# Editing a helical minibinder against a DUF3617 family protein

The target is a DUF3617 family protein from Alphaproteobacteria. Its binding site joins a short helix, bearing a tryptophan and acidic side chains, to strands and loops rich in small residues.

Target sequence: MLSFRVVMFTAVVAAAAWTPVRAHAESRAQASAALLPLSDQDEWSTQETGCTSTFAVGGHDYLQLVGTELLLRDQQGLHSCRLTTVATEDLEIGRGTVSCSGYRLRIRSSGKATSNPASDSSSRRAVLTIDRAGVATSMRGIWGVAC

Starting minibinder, 80 residues: MLSKEETFKEFQKLADYDFSDELVEFLLFLAEKILERLEQMDPDDPRLREIVKYYIDIFEAFIEFLKKYRRMKRMKRQRQ

Folding the sequences together gives this model.
């Protein structure tokens, strides 16, 4: 029987090398907690069906909305939030803020939509504003919708 | 028998394959036609009714998978 257990030793050594900045980074990360990209596995986990909306930066999705289920990820993991229909509409048109797991979110269009009727999809440039614990940040990206 | 949700999860294992748009649209068209025919069936035999319901669940789950696969593929292209 062949064993590859020796190969696993190298992964442990890398984790010990970056303790020097942890305390300082944790303080600033908590105050400005940033979203992490969603994985494909995260996006397949939604319980809803129907049109899918995403906010993407540099080819990475940071929000997914299907029906009334909003997904986002941070250092604590994946968060799933059930929105009201009104809150869903407000998020998409940039009216008011929407809450999910302590984040307040707003998406505002920054350009014209590009539609593809053949694939029942559209996209537009947008700015995502993220507020947590009184600290607001913005991400410039693409708000896409596909049905 | 698997539930519709469990059946969807089994189909979800196919998501790693790169299916062409033409194949996905063909399978959607075919599956929706078969589901329509299944929903029109009204057999008298209770055993046949359960079999028909089971196949309705399978085709509903497959259609749901194909639609989600198509949406995710469309989203990835829009990010380009």
């Amino acid at each position: 029987m062949l064993s590859f257990r020796v190969v696993m030793f190298t992964a442990v050594v890398a984790a010990a090398a970056w303790t020097p900045v942890r305390a300082h980074a944790e303080s600033r990360a908590q105050a400005s907690a940033a979203l992490l990209p969603l994985s494909d596995q995260d996006e397949w986990s939604t319980q809803e069906t129907g049109c899918t909306s995403t906010f993407a930066v540099g080819g990475h999705d940071y929000l997914q909305l299907v029906g009334t289920e909003l997904l986002l990820r941070d250092q604590q993991g994946l968060h799933s939030c059930r929105l009201t229909t009104v809150a869903t509409e407000d998020l998409e048109i940039g009216r008011g803020t929407v809450s999910c797991s302590g984040y307040r979110l707003r998406i505002r269009s920054s350009g014209k939509a590009t539609s593809n009727p053949a694939s029942d999809s559209s996209s537009r440039r947008a700015v995502l504003t993220i507020d947590r614990a009184g600290v607001a940040t913005s991400m410039r990206g693409i708000w896409g919708v596909a049905c | 028998m698997l539930s519709k949700e469990e059946t969807f999860k089994e189909f979800q294992k196919l998501a790693d394959y790169d299916f062409s748009d033409e194949l996905v649209e063909f399978l959607l068209f075919l599956a929706e036609k078969i589901l329509e025919r299944l929903e029109q069936m009204d057999p008298d035999d209770p055993r046949l009714r359960e079999i028909v319901k089971y196949y309705i669940d399978i085709f509903e789950a497959f259609i749901e998978f194909l639609k989600k696969y198509r949406r995710m593929k469309r989203m990835k292209r829009q990010r380009q």

The binder lays helix 3 across this site, while helix 1 helps surround target Trp44. All structures and changes in binding described here come from computation, not measurement. Each variant is compared with the working design, meaning the best one so far.

## Variant 1: K68H

K68H decreases predicted affinity. Binder Lys68, on helix 3, lies against target Trp44 and hydrogen bonds to the backbone of Glu43 and Trp44. Histidine may be too short to reproduce those bonds while offering little in exchange, but the variant has no reliable pose to check this against. Lysine stays.

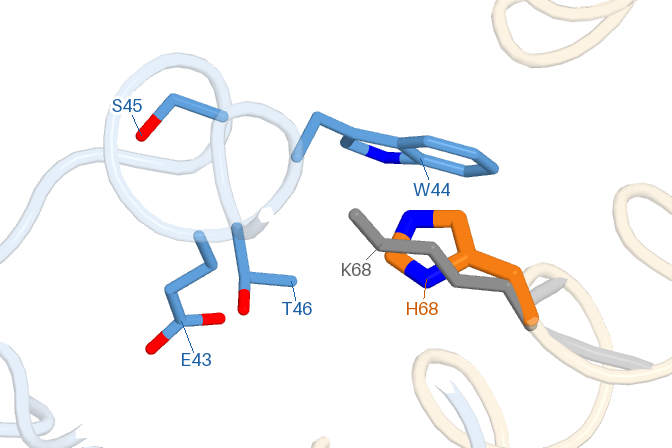
K68H laid onto the earlier pose, with the old side chain gray, the new one orange, and target Glu43, Trp44, Ser45 and Thr46 blue. In every panel, a dashed line is a polar contact in that particular model; the text counts only contacts that most of the models share.

## Variant 2: F8K and K68E

With F8K and K68E, the design is expected to be a weaker binder, and neither edit is kept. Binder Phe8, on helix 1, and Lys68 both touch target Trp44; their replacements cannot be placed with confidence. Losing an aromatic neighbor of Trp44 could hurt, as could putting an acid near target Glu43.

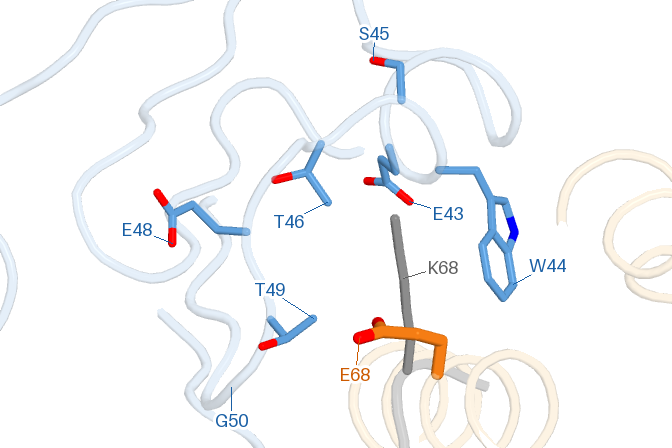
K68E beside target Glu43, Trp44, Thr46 and Glu48.

## Variant 3: Q12R

Q12R leaves predicted affinity about the same. On binder helix 1, arginine keeps glutamine's contact with target Trp44 and adds a hydrogen bond to its backbone. Such a bond competes with water, which may explain the lack of benefit. The working design retains glutamine.

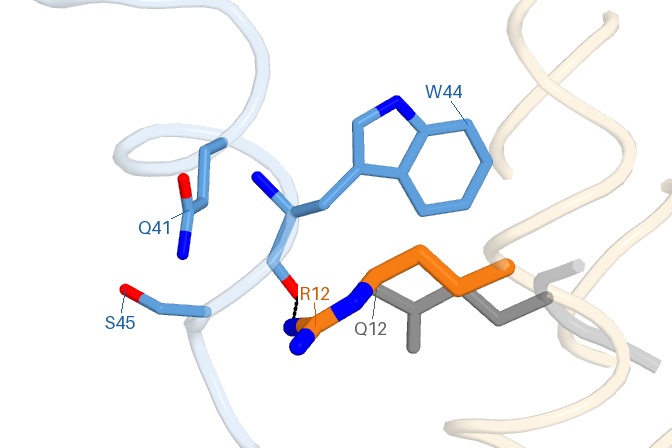
Q12R with target Gln41, Trp44 and Ser45.

## Variant 4: M72R

M72R is predicted to improve binding and is carried forward. Binder Met72, on helix 3, simply rests against target Trp44. Arginine preserves that contact and forms salt bridges with target Asp40 and Glu43, so it probably suits both the aromatic and the acidic character of this helix.

The pose also shifts. Binder Gln78 gains hydrogen bonds to target Thr114 and Ser123, while binder Lys76 loses its salt bridge to Asp40.

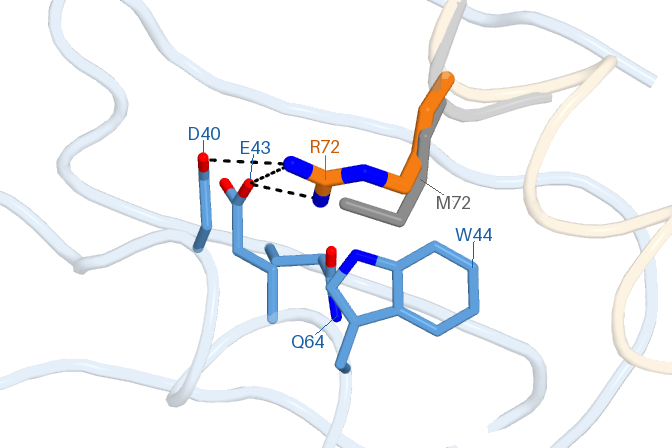
M72R among target Asp40, Glu43, Trp44 and Gln64.

## Variant 5: R71K

R71K makes no clear difference in silico, so arginine stays. Either residue at this helix 3 position bonds to the backbone of target Gly50 and touches Ala146 and Cys147. Lysine trades packing against target Gly50 and Cys51 for packing and a hydrogen bond at Thr52, while binder Lys68 loses its bond to target Glu43. The exchanges seem to balance.

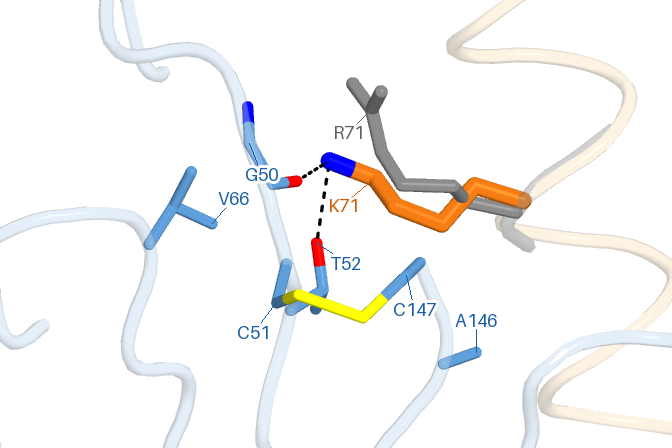
R71K near target Gly50, Thr52, Ala146 and Cys147.

## Variant 6: K68P and Q78E

Combining K68P and Q78E sharply decreases predicted affinity, and both are dropped. In the working design, binder Gln78, near the end of helix 3, hydrogen bonds to target Thr114, Ser121 and Ser123. The variant yields no dependable pose. Proline lacks a backbone amide hydrogen and may disrupt helix 3 beside target Trp44, though the new charge at 78 could also contribute.

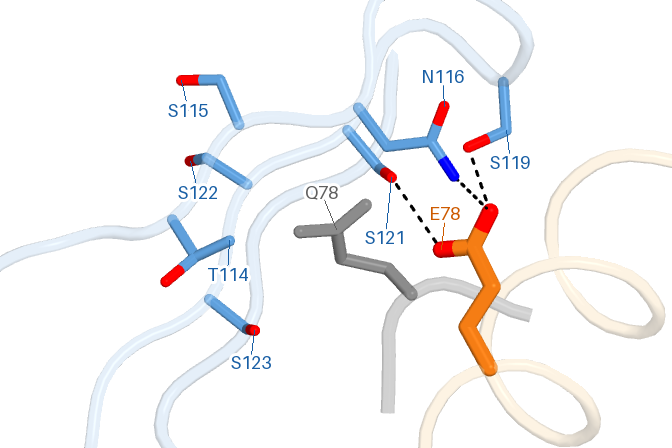
Q78E with target Thr114, Asn116, Ser121 and Ser123.

## Variant 7: F8Y, K68R and M75F

The variant with F8Y, K68R and M75F underperforms in silico and is set aside. Binder Tyr8 only grazes target Trp44, and Arg68 bonds to the backbone of target Glu43 but not Trp44. On helix 3, Phe75 gives up methionine's contacts with target Thr52 and Val145 and reaches Ser121.

In the shifted pose, binder Lys76 gains salt bridges, but binder Glu64 and Arg71 lose contact with target Thr49 and Gly50. No single edit can be blamed.

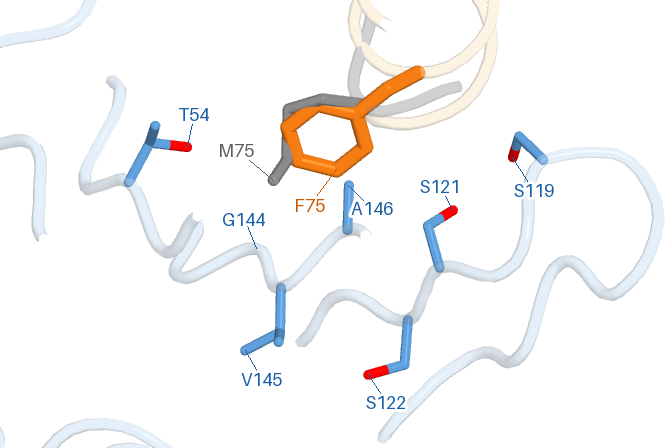
M75F against target Ser121, Gly144, Val145 and Ala146.

## Variant 8: K68N and R72F

Together, K68N and R72F are predicted to impair binding severely, and neither is retained. Phenylalanine cannot make binder Arg72's salt bridges to target Asp40 and Glu43, and asparagine has less reach and nonpolar surface than Lys68. These are plausible costs, although the variant's placement is too uncertain to show its contacts.

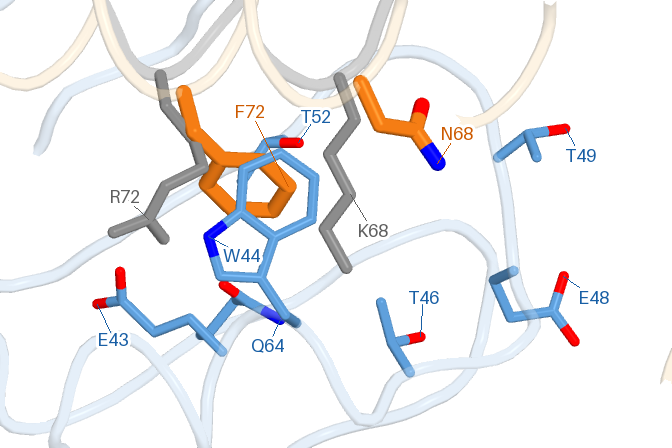
R72F and K68N near target Glu43, Trp44, Thr46 and Gln64.

## Variant 9: F8L

Predicted affinity decreases with F8L, so phenylalanine remains. Binder Phe8 reaches target Trp44, whereas leucine makes no consistent target contact, suggesting that hydrophobicity without reach is insufficient here. Elsewhere, binder Lys68 loses its bond to target Glu43, and binder Lys76 regains its salt bridge to Asp40.

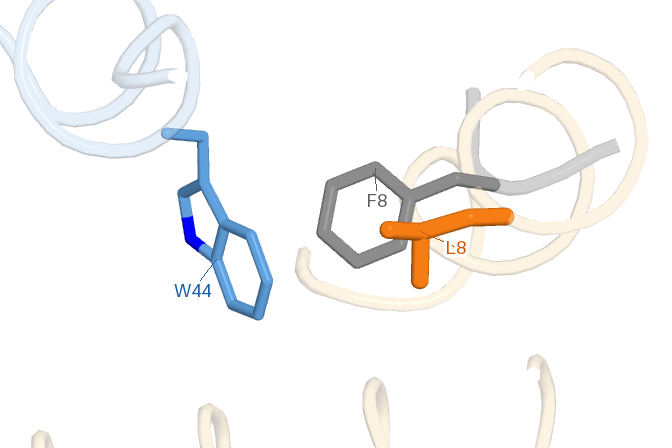
F8L beside target Trp44.

## Variant 10: E64Q and F65L

E64Q with F65L is expected to give a much weaker binder, and the pair is discarded. On helix 3, binder Glu64 touches target Thr49 and binder Phe65 touches Trp44. Shrinking another neighbor of the tryptophan may be the problem, but the edits are not separated and no trustworthy pose emerges.

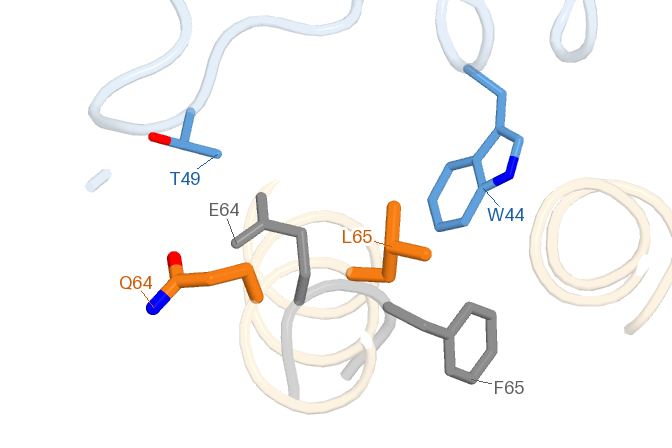
E64Q and F65L with target Trp44 and Thr49.

## Variant 11: E64R and Q78D

E64R plus Q78D is predicted to impair binding, leaving the working design unchanged. Binder Arg64 still touches target Thr49. The shorter Asp78 keeps a hydrogen bond to target Ser121 but exchanges Thr114 and Ser123 for Asn116 and Ser119. Despite contacts gained elsewhere, this rearrangement or the charge reversal at binder position 64 appears costly.

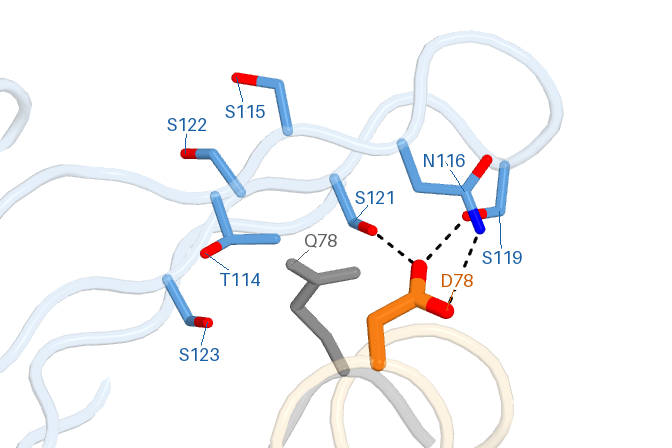
Q78D among target Thr114, Asn116, Ser119, Ser121 and Ser123.

## Variant 12: R74F and M75L

R74F plus M75L increases predicted affinity, and both helix 3 edits enter the working design. Binder Phe74 still touches target Ser119 but loses arginine's bonds to the backbone of Ser119 and Cys147. Leu75 covers the same target residues as methionine: Thr52, Gly144, Val145 and Ala146. Binder Gln78 also sheds some hydrogen bonds.

The contacts do not explain the gain. Less flexible side chains may cost less to fix in place, but neither edit is tested alone.

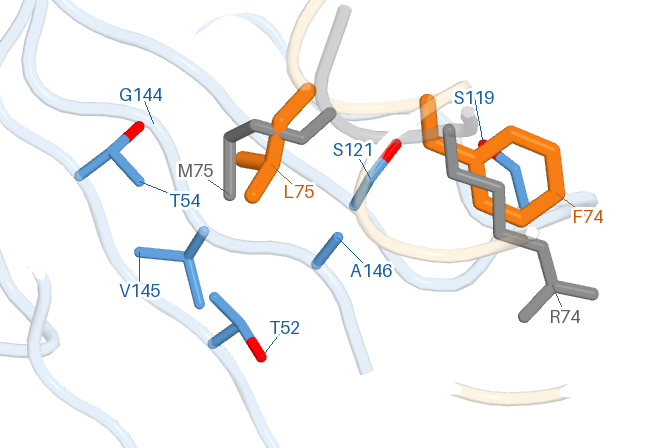
M75L and R74F with target Thr52, Ser119, Gly144, Val145 and Ala146.

## Variant 13: Q12R

In this updated background, Q12R has essentially no effect on predicted binding and is not adopted. Binder Arg12 again adds a bond to the backbone of target Trp44, but binder Lys68 loses its own, so the changes may cancel.

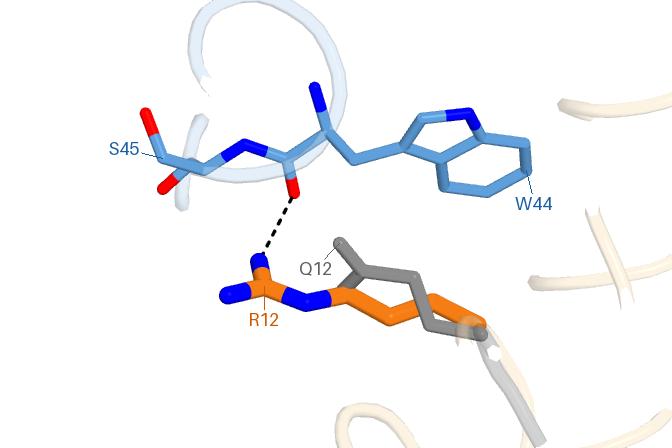
Q12R next to target Trp44 and Ser45.

## Variant 14: L75Y

L75Y underperforms by a wide margin in silico, so leucine stays. Binder Tyr75 hydrogen bonds to target Thr54 and the Gly144 backbone but loses packing against Thr52 and Val145. The pose moves, separating binder Glu64 from target Thr49 and breaking binder Lys68's bonds to the target backbone. The ring is probably too bulky for this closely fitting surface.

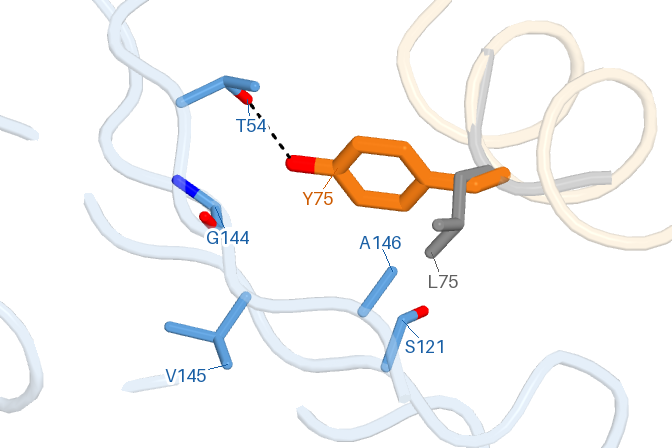
L75Y, with the old binder laid onto the new pose, near target Thr54, Ser121, Gly144 and Ala146.

## Variant 15: K68F

The K68F variant is expected to be a stronger binder and becomes the working design. Binder Phe68 gives up lysine's hydrogen bonds to the target backbone but lies against target Glu43, Trp44, Thr46 and Thr52. Broader nonpolar packing apparently outweighs those bonds, something the smaller, more polar histidine may not achieve.

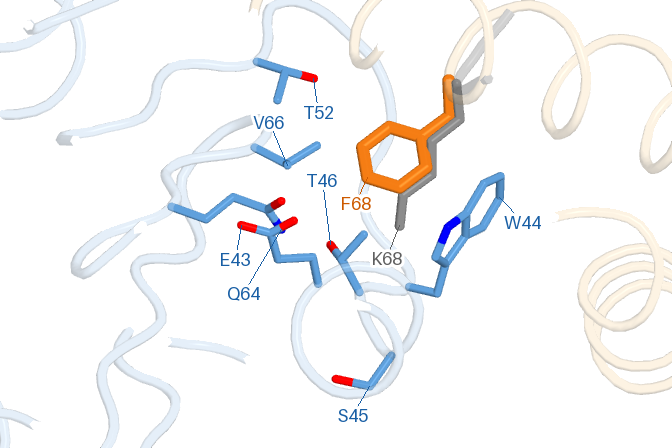
K68F among target Glu43, Trp44, Thr46, Thr52, Gln64 and Val66.

## Variant 16: T7I, Q12R and E64N

The combination of T7I, Q12R and E64N outperforms the working design in silico, and all three are kept. Binder position 7, on helix 1, has no stable target contact before or after. Arg12 touches target Trp44 and bonds to its backbone, as Gln12 already does in this background, and Asn64 keeps the contact with target Thr49. Binder Phe68 newly reaches target Gln64, but the contacts do not reveal which edit helps.

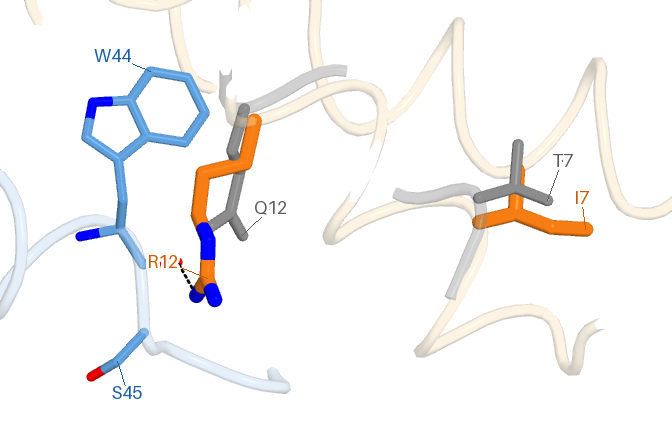
Q12R and T7I, shown with target Trp44 and Ser45.

## Variant 17: R71F

With R71F, predicted affinity decreases steeply, and arginine is retained. Binder Arg71 hydrogen bonds to target Thr52 and the Gly50 backbone while resting against Ala146 and Cys147. The variant cannot be positioned reliably. Since lysine is tolerated earlier, this spot probably needs a long, flexible hydrogen bond donor.

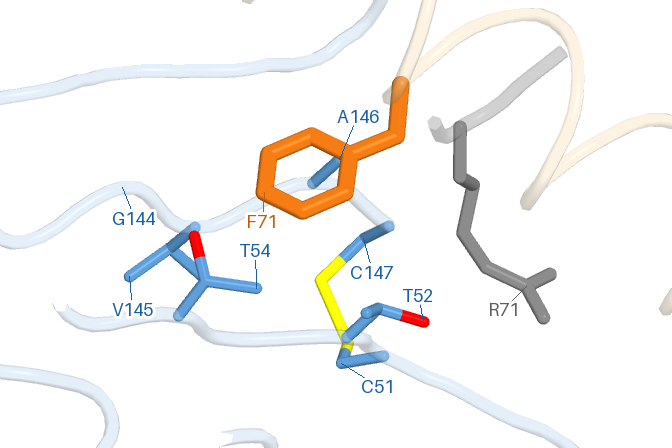
R71F near target Cys51, Thr52, Ala146 and Cys147.

## Variant 18: R12K and F65R

R12K and F65R together leave predicted affinity roughly level and are not carried forward. Binder Lys12 touches target Trp44 without the backbone bond, while Arg65 keeps contact with Trp44 and bonds to the target Thr46 backbone. Binder Phe8 moves from Trp44 to target Ser45, Thr46 and Gln47, and binder Phe68 loses target Thr52. Gains and losses may offset each other.

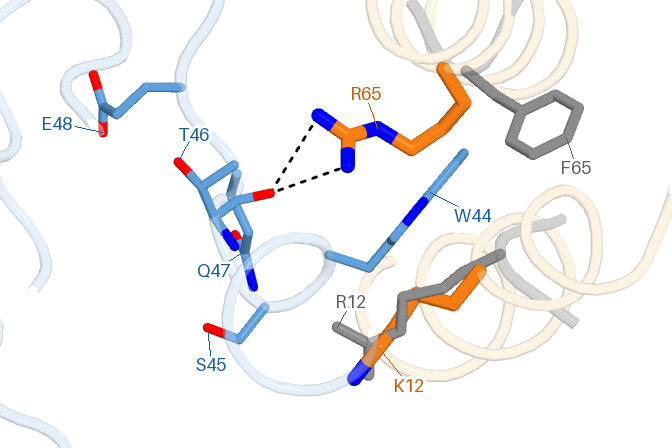
F65R and R12K with target Trp44, Ser45, Thr46 and Gln47.

## The resulting design and what the target wants

The best design is variant 16, carrying T7I, Q12R, E64N, K68F, M72R, R74F and M75L. It is expected to bind far more strongly than the starting design, and its interface is predicted with confidence.

Final sequence: MLSKEEIFKEFRKLADYDFSDELVEFLLFLAEKILERLEQMDPDDPRLREIVKYYIDIFEAFINFLKFYRRRKFLKRQRQ

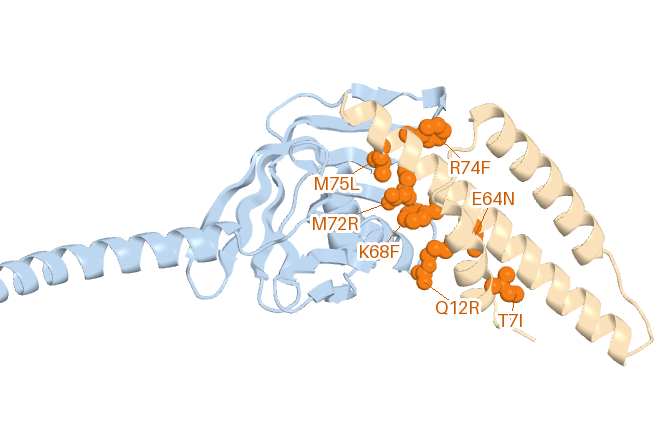
The final complex, with the target pale blue, the binder pale orange, and side chains that differ from the start as orange spheres.

The predictions favor surrounding target Trp44 with binder Phe8, Arg12, Ala15, Phe65, Phe68, Tyr69 and Arg72. The clearest individual gains come from phenylalanine at 68, which extends packing toward the target's strands, and arginine at 72, which pairs with target Asp40 and Glu43. Binder position 12 accepts either glutamine or arginine.

Along helix 3, the predictions favor a long basic residue at 71 for target Gly50 and Thr52, and an aliphatic one at 75 over target Gly144 to Ala146. Binder Phe74 is supported only alongside Leu75. Binder Gln78 supplies polar contacts around target Ser121, while binder Lys76 and Arg79 pair with target Asp40 and Asp61.

The computed outcomes argue against leucine at binder position 8, histidine at 68, phenylalanine at 71 and tyrosine at 75. Proline in helix 3, leucine at 65, phenylalanine at 72 or 75 and acids at 68 or 78 are also suspect, though tested only in combinations. Extra hydrogen bonds or salt bridges are a poor guide on their own, especially when existing packing is lost.